Researcher: The target is the bacillithiol system redox-active protein YtxJ from Flavobacteriaceae.

Target sequence: MGVFGNMFKKSSGQKKEEVKQNNINWIPLKTVDQIKAVTKRSHNKPVGIFKHSTRCAISKTVIKNFDQGFPKELNEKIDIFYIDLLNYRDVSNEVGYEYQVLHQSPQFLLINKGEAVLHASHYDITQIDLEKILK

Starting minibinder: QHMTLSEAVTDFKQYLKHMRRKKREREAAGEGTAGDREQRIKILQRAAKLAAVQPRALPILLALA

Structure prediction before any mutation:
Amino acid sequence: MGVFGNMFKKSSGQKKEEVKQNNINWIPLKTVDQIKAVTKRSHNKPVGIFKHSTRCAISKTVIKNFDQGFPKELNEKIDIFYIDLLNYRDVSNEVGYEYQVLHQSPQFLLINKGEAVLHASHYDITQIDLEKILK
Amino acid sequence: QHMTLSEAVTDFKQYLKHMRRKKREREAAGEGTAGDREQRIKILQRAAKLAAVQPRALPILLALA
């Protein structure tokens, strides 16, 4: 499920599909067990984790700008997960324990080889130059 | 970042539970005491991170560690 409700969904009889384009191939992070998979993946290529609150205007603006500024070709170099903070607080807490980063909302973590090699919060997230970091 | 004293103490108690679970997993995997020193360092690092945002927590966190 995409954060923006990426609805490649054809309603019965609708011609005006409300398909939102996302540059990031968002992967939902919904269980504590998935965190083990994130750590394992991070040994093959970097993994991003975006903590997003659907009720927070700052979080909505930040995730939109982060996605819009993301070059689509980087999806080959990084897998990016998102956590819906309203529904998956336990998962968000466990991420903070596993990678030793105190929780913020919104927050982005870059995981490499099982460690958070950078993290940013709030509007600082939009300042990350992922293309440069992932060279 | 701002955090109340209660929030800092709660976070640390939950972190300690997380670290105890990680230790049980290592023991179940036959690793013995491997990683115990590293775990102790991580626990102290968490206490330091919490104390940086809520300094009044530090004595409580050290007592819990």
């Amino acid at each position: 499920m995409g954060v923006f409700g990426n609805m490649f969904k054809k309603s019965s009889g609708q011609k005006k599909e409300e398909v939102k384009q996302n540059n990031i191939n968002w992967i939902p992070l919904k269980t504590v067990d998935q965190i083990k998979a994130v750590t394992k993946r991070s040994h093959n290529k970097p993994v991003g984790i975006f903590k997003h609150s659907t009720r927070c205007a700052i979080s909505k603006t930040v995730i939109k700008n982060f996605d819009q500024g993301f070059p689509k070709e980087l999806n080959e170099k990084i897998d990016i997960f998102y956590i819906d903070l309203l529904n998956y607080r336990d998962v968000s807490n466990e991420v903070g324990y596993e990678y030793q980063v105190l929780h913020q909302s919104p927050q982005f973590l870059l995981i490499n080889k099982g460690e958070a090699v950078l993290h940013a919060s709030h509007y600082d997230i939009t300042q990350i130059d992922l293309e440069k970091i992932l060279k | 970042q701002h955090m109340t004293l209660s929030e800092a103490v709660t976070d640390f108690k939950q972190y300690l539970k997380h670290m105890r679970r990680k230790k049980r997993e290592r023991e179940a995997a036959g690793e013995g005491t491997a990683g115990d020193r590293e775990q102790r360092i991580k626990i102290l690092q968490r206490a330091a991170k919490l104390a940086a945002v809520q300094p009044r927590a530090l004595p409580i966190l050290l007592a819990l560690a």

Modeller: All structures and outcomes here are computed, with no experimental confirmation.

Researcher: Is the first trial, H to L at binder position 18, beneficial, detrimental or neutral?

Modeller: Strongly detrimental, as predicted. Histidine hydrogen-bonds to target E94 and rests against Y97 and E98. Leucine cannot make that bond, which may be why the binder can no longer be placed reliably.

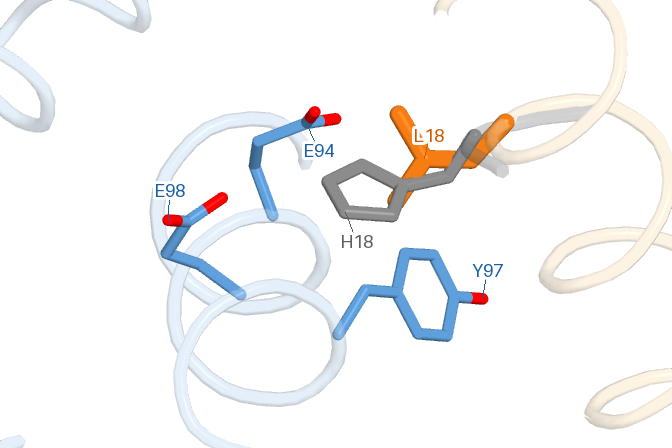
H to L at position 18 beside target E94, Y97 and E98, with the old side chain gray, the new orange and target residues blue. Throughout, dashed lines are the polar contacts of just the one model drawn; the discussion ignores those that don't recur across predictions.

Researcher: Does K to Q at position 42 strengthen, weaken or preserve binding?

Modeller: Strengthens it, by this estimate. Glutamine keeps the backbone hydrogen bond to target Q100 and adds one through its side chain, a plausible source of the gain. Binder R46 also reaches target L102. This becomes the parent sequence.

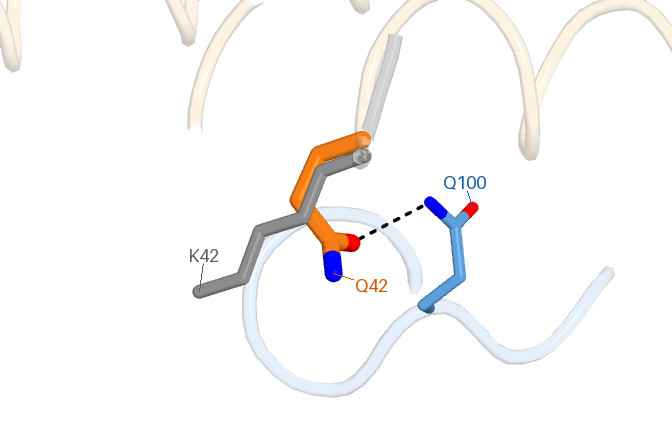
K to Q at position 42 beside target Q100.

Researcher: What's the likely effect of Q to R at position 45?

Modeller: A predicted loss in binding. Either residue only grazes target Q100. Packing against target L102 shifts from binder R46 to V53, but the cause is unclear.

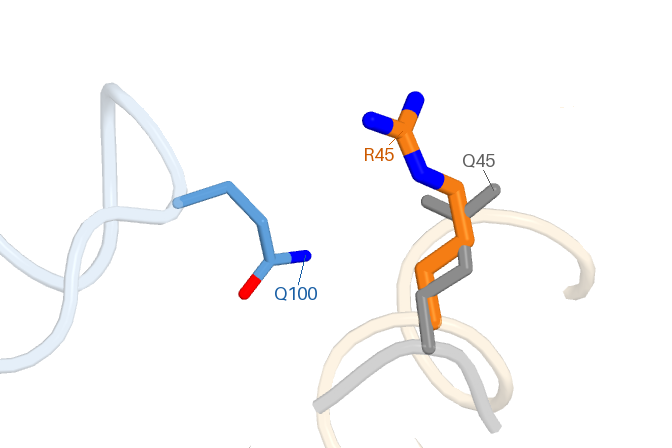
Q to R at position 45 beside target Q100.

Researcher: Does combining H to Q at position 18, K to Y at 49 and L to V at 50 outperform the parent sequence?

Modeller: No, it is predicted to underperform badly, with no dependable docking. In the parent sequence, H18 bonds to target E94, while binder K49 and L50 lie against target L102. No single edit can be blamed.

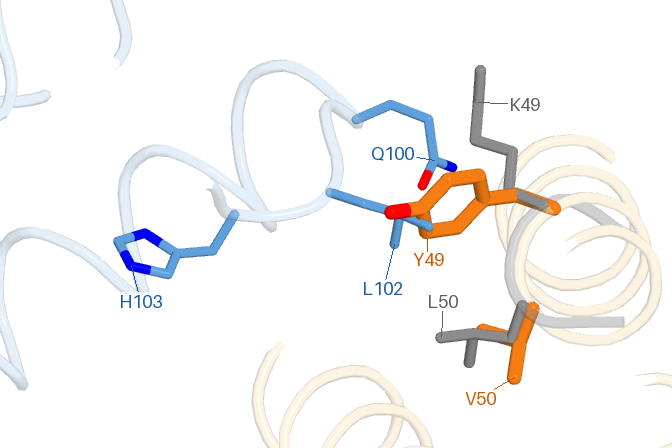
K to Y at position 49 and L to V at 50, overlaid on the earlier pose, beside target Q100, L102 and H103.

Researcher: Would V to S at position 53 make binding worse or better?

Modeller: Much worse, in the prediction. Both residues merely brush target L102, and binder Q42 loses its side-chain bond to target Q100. The local contacts don't explain so large a drop.

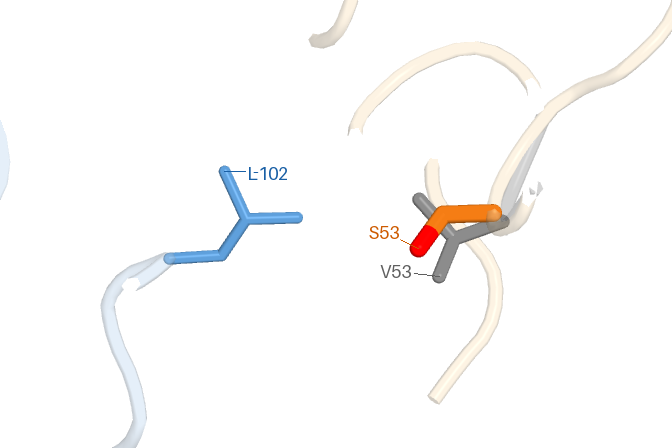
V to S at position 53 beside target L102.

Researcher: How would you label H to T at position 18, R to F at 46 and K to L at 49 together?

Modeller: Highly detrimental to predicted binding, leaving no trustworthy placement. The replaced side chains supply hydrogen bonds to target E94, G96 and Q100, but this trial cannot separate their contributions.

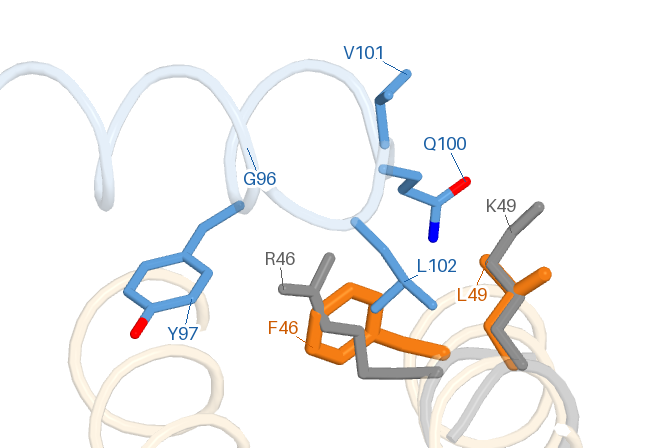
R to F at position 46 and K to L at 49 beside target Y97, Q100 and L102.

Researcher: What's your estimate for E to Y at position 25?

Modeller: Computed binding weakens sharply. Glutamate forms a salt bridge with target K36, which neutral tyrosine hardly reaches, so the charge pairing probably matters. Binder Q42 also loses its side-chain bond to target Q100.

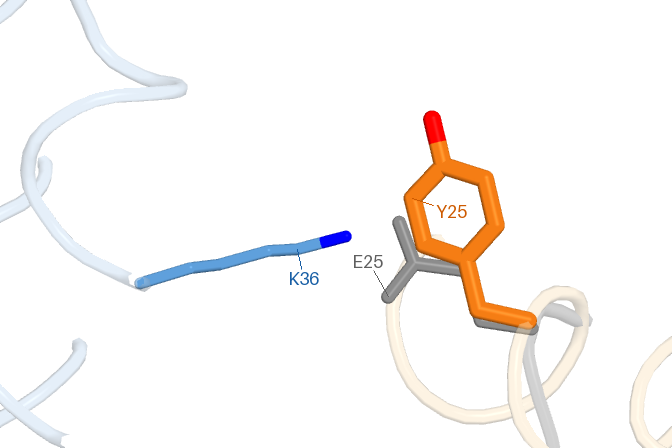
E to Y at position 25 beside target K36.

Researcher: What's the likely effect of R to S at position 46?

Modeller: A large predicted loss, with the binder's placement uncertain. Arginine lies across target Y97, Q100 and L102, hydrogen-bonding to Q100 and the G96 backbone. Serine is presumably too short to cover that patch.

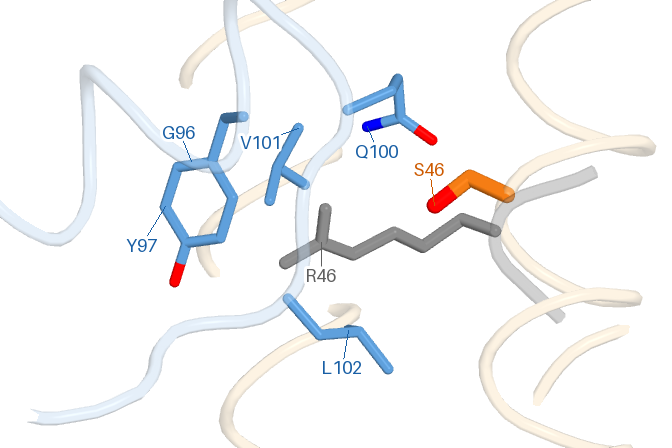
R to S at position 46 beside target G96, Y97, Q100 and L102.

Researcher: Does K to Q at position 49 outperform the parent sequence?

Modeller: No, its modelled binding falls far short. Lysine rests on target Q100 and L102. Glutamine keeps the L102 contact and bonds to Q100's backbone, but binder Q42 and R46 lose their side-chain bonds to Q100. The new bond seems to come at its neighbours' expense.

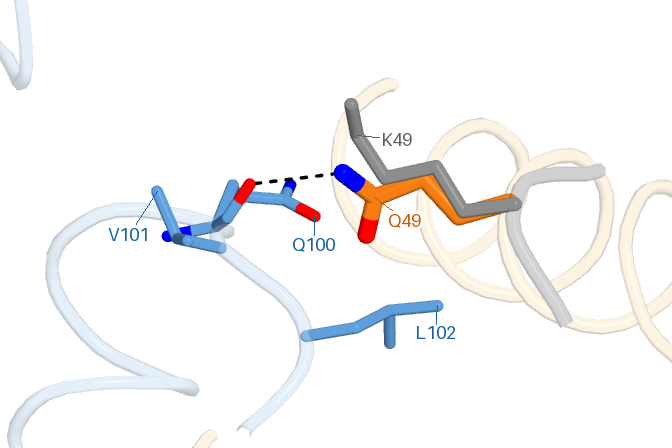
K to Q at position 49 beside target Q100, V101 and L102.

Researcher: Hypothetically, would R to W at position 46 make binding worse or better?

Modeller: Better, as modelled. Tryptophan gives up arginine's hydrogen bonds but spreads over target G96, Y97, Q100, V101 and L102, suggesting that broad coverage matters more than charge here. Binder D11 gains a hydrogen bond to target Y97, while binder Q42 trades its side-chain bond to Q100 for packing. This becomes the parent sequence.

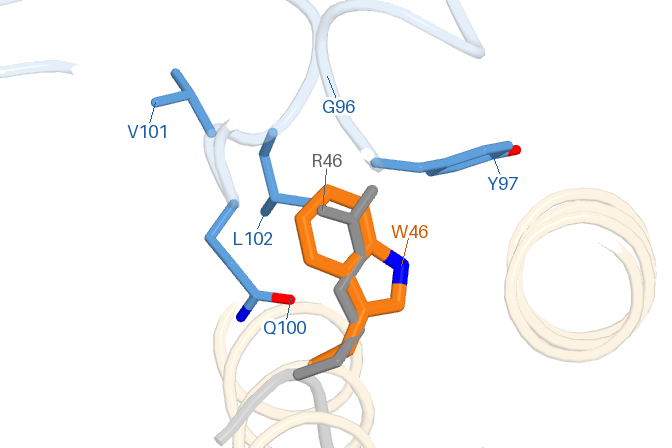
R to W at position 46 beside target G96, Y97, Q100, V101 and L102.

Researcher: Is H to R at position 18 beneficial, detrimental or neutral?

Modeller: Detrimental, by prediction. Arginine replaces histidine's hydrogen bond with salt bridges to target E94 and E98. However, binder K22 and E25 lose their bridges to target E98 and K36, so the longer side chain may disrupt existing charge pairs.

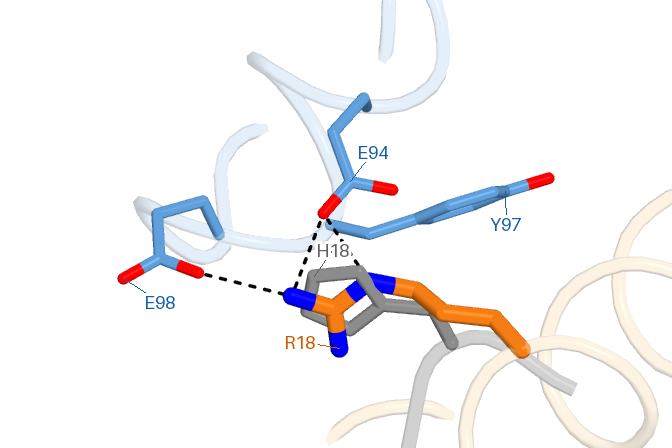
H to R at position 18 beside target E94, Y97 and E98.

Researcher: Does R to K at position 21 strengthen, weaken or preserve binding?

Modeller: Roughly preserves it, by this estimate. The salt bridge to target E94 disappears and lysine sits near the similarly positive target K36, so that bridge appears dispensable. The parent sequence stays.

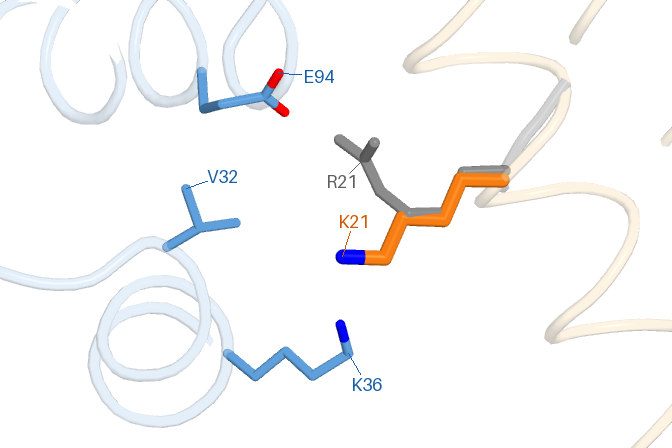
R to K at position 21 beside target V32, K36 and E94.

Researcher: What's the likely effect of H to V at position 18?

Modeller: An expected loss in binding. Valine touches target E94 and Y97 but lacks histidine's hydrogen bond and E98 contact. The bond from binder Y15 to target Q100 and the bridge from binder E25 to target K36 also go. Histidine's shape and polarity both seem useful.

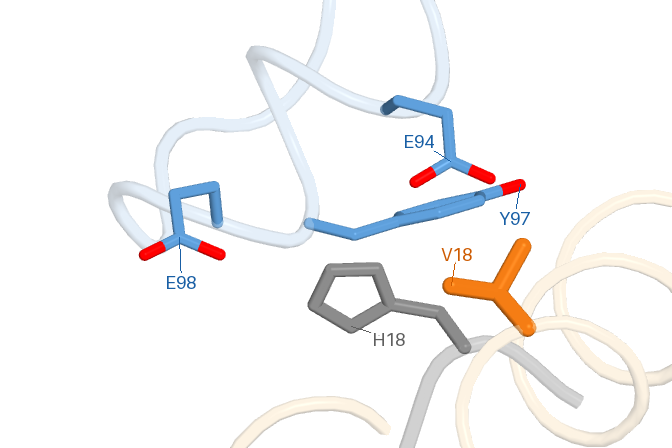
H to V at position 18 beside target E94, Y97 and E98.

Researcher: Does combining Q to R at position 14, Q to A at 39 and Q to K at 42 outperform the parent sequence?

Modeller: Yes, it is predicted to, and it becomes the parent sequence. R14 keeps glutamine's hydrogen bond and packing with target Y97 and also reaches N93. Position 39 has no lasting contact either way, and the restored K42 rests on target Q100 with a backbone hydrogen bond. The credit cannot be divided.

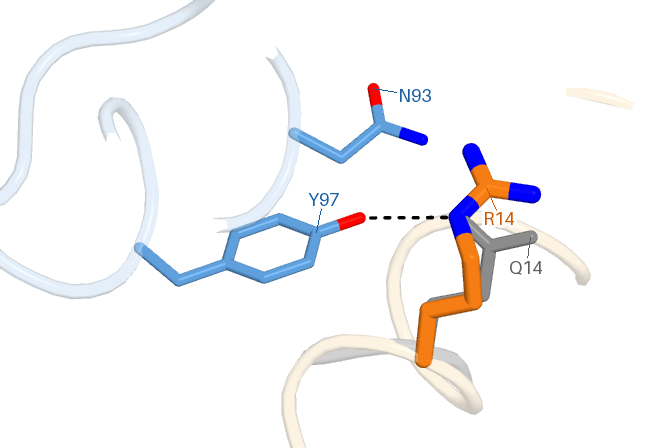
Q to R at position 14 beside target N93 and Y97.

Researcher: Would Y to F at position 15, K to S at 22 and K to E at 42 together make binding worse or better?

Modeller: Far worse, as computed. Phenylalanine still meets target Y97 but loses tyrosine's hydrogen bond and packing with Q100. Serine drops the salt bridge to target E98, and glutamate only skims Q100. Any of these could contribute.

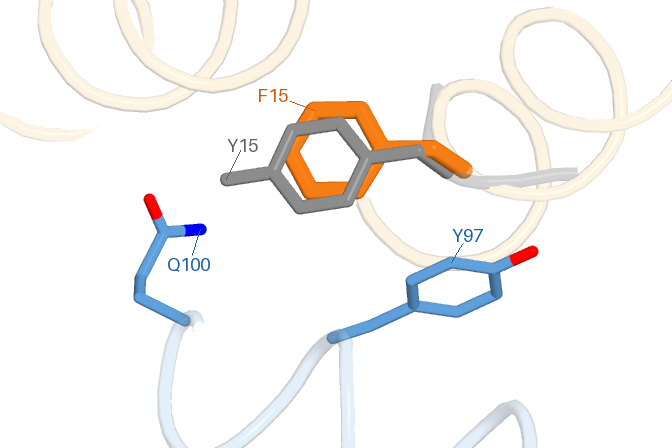
Y to F at position 15 beside target Y97 and Q100.

Researcher: Which label fits Y to Q at position 15 alone?

Modeller: Severely detrimental, in the prediction. Glutamine retains contact with target Y97 but loses Q100, and binder R14 stops hydrogen-bonding to Y97. Tyrosine's ring and hydroxyl probably let it span both target residues.

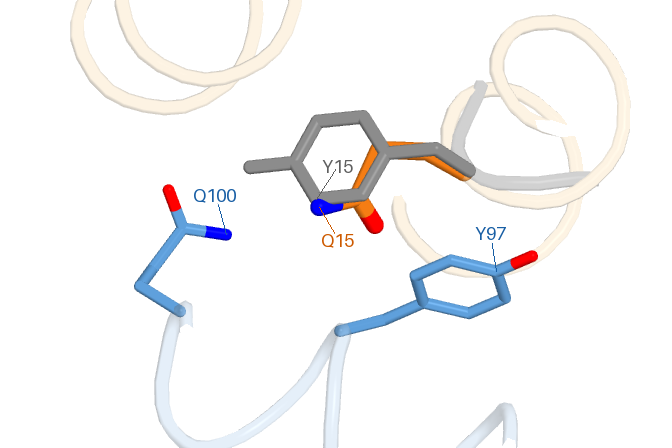
Y to Q at position 15 beside target Y97 and Q100.

Researcher: What's your estimate for D to E at position 36?

Modeller: Predicted binding is about the same. The charge is unchanged and neither residue steadily contacts the target. The edit is not kept.

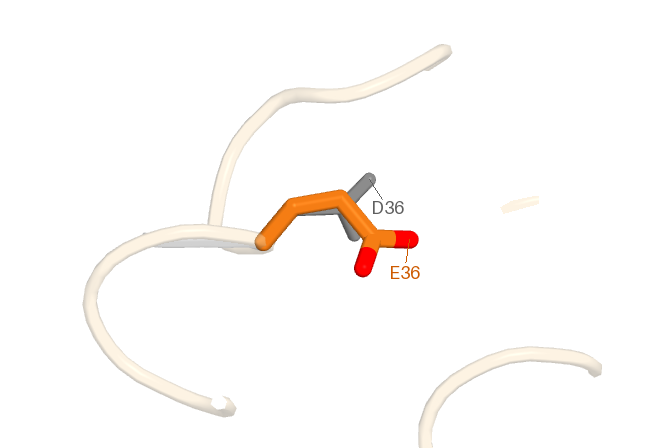
D to E at position 36, with no target residue close enough to draw.

Researcher: What's the likely effect of Q to N at position 1, W to F at 46 and K to Q at 49?

Modeller: A computed loss in binding. Binder N1 packs more closely against target Q104, binder Q49 bonds to target Q100's backbone, and Q49 and L50 settle against target L102. Phenylalanine, though, loses tryptophan's contacts with target G96 and V101. The smaller ring may be responsible, but that edit isn't isolated.

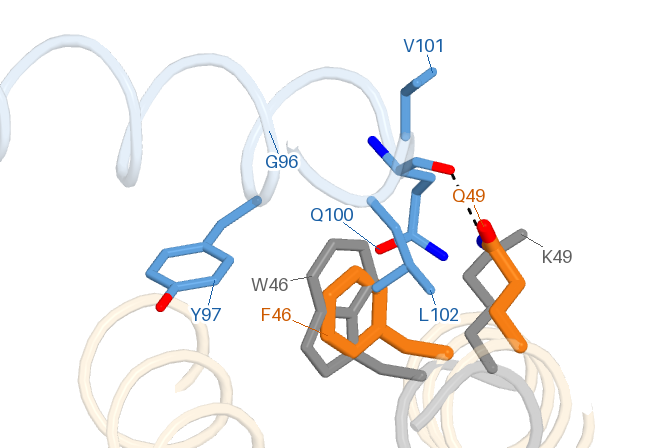
W to F at position 46 and K to Q at 49 beside target G96, Y97, Q100, V101 and L102.

Researcher: Which design is best overall?

Modeller: The one carrying Q to R at position 14, Q to A at 39 and R to W at 46, with lysine back at 42. Its predicted binding is far better than the start's, and its interface is confidently modelled.

Final sequence: QHMTLSEAVTDFKRYLKHMRRKKREREAAGEGTAGDREARIKILQWAAKLAAVQPRALPILLALA

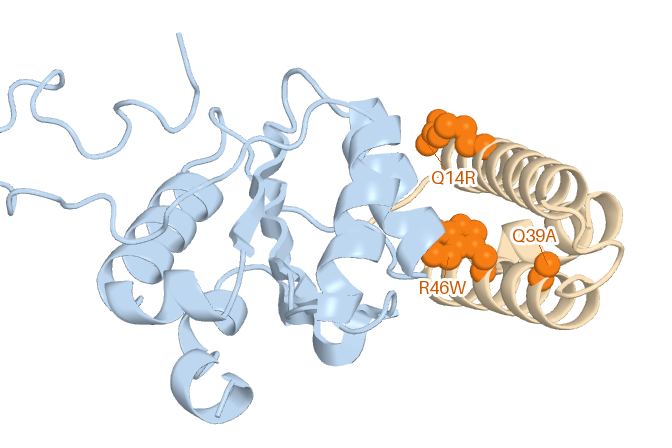
The final complex, with the target pale blue, the binder pale orange and side chains that differ from the start as orange spheres.

Researcher: What does this target want from a binder?

Modeller: The predictions favor a broad side chain at binder position 46, with tryptophan the best tried, covering target G96, Y97, Q100, V101 and L102. On the binder's first helix, they favor tyrosine at 15 spanning target Y97 and Q100, histidine at 18 bonding to target E94, and glutamate at 25 pairing with target K36. Binder D11, R14, K22 and K42 add polar contacts whose individual worth is less clear.

They disfavor shrinking position 46 to serine, replacing Y15, H18 or E25, and the edits tried at Q45, K49 and V53, even where contact is light. An added hydrogen bond or salt bridge is not expected to help when it displaces those of its neighbours.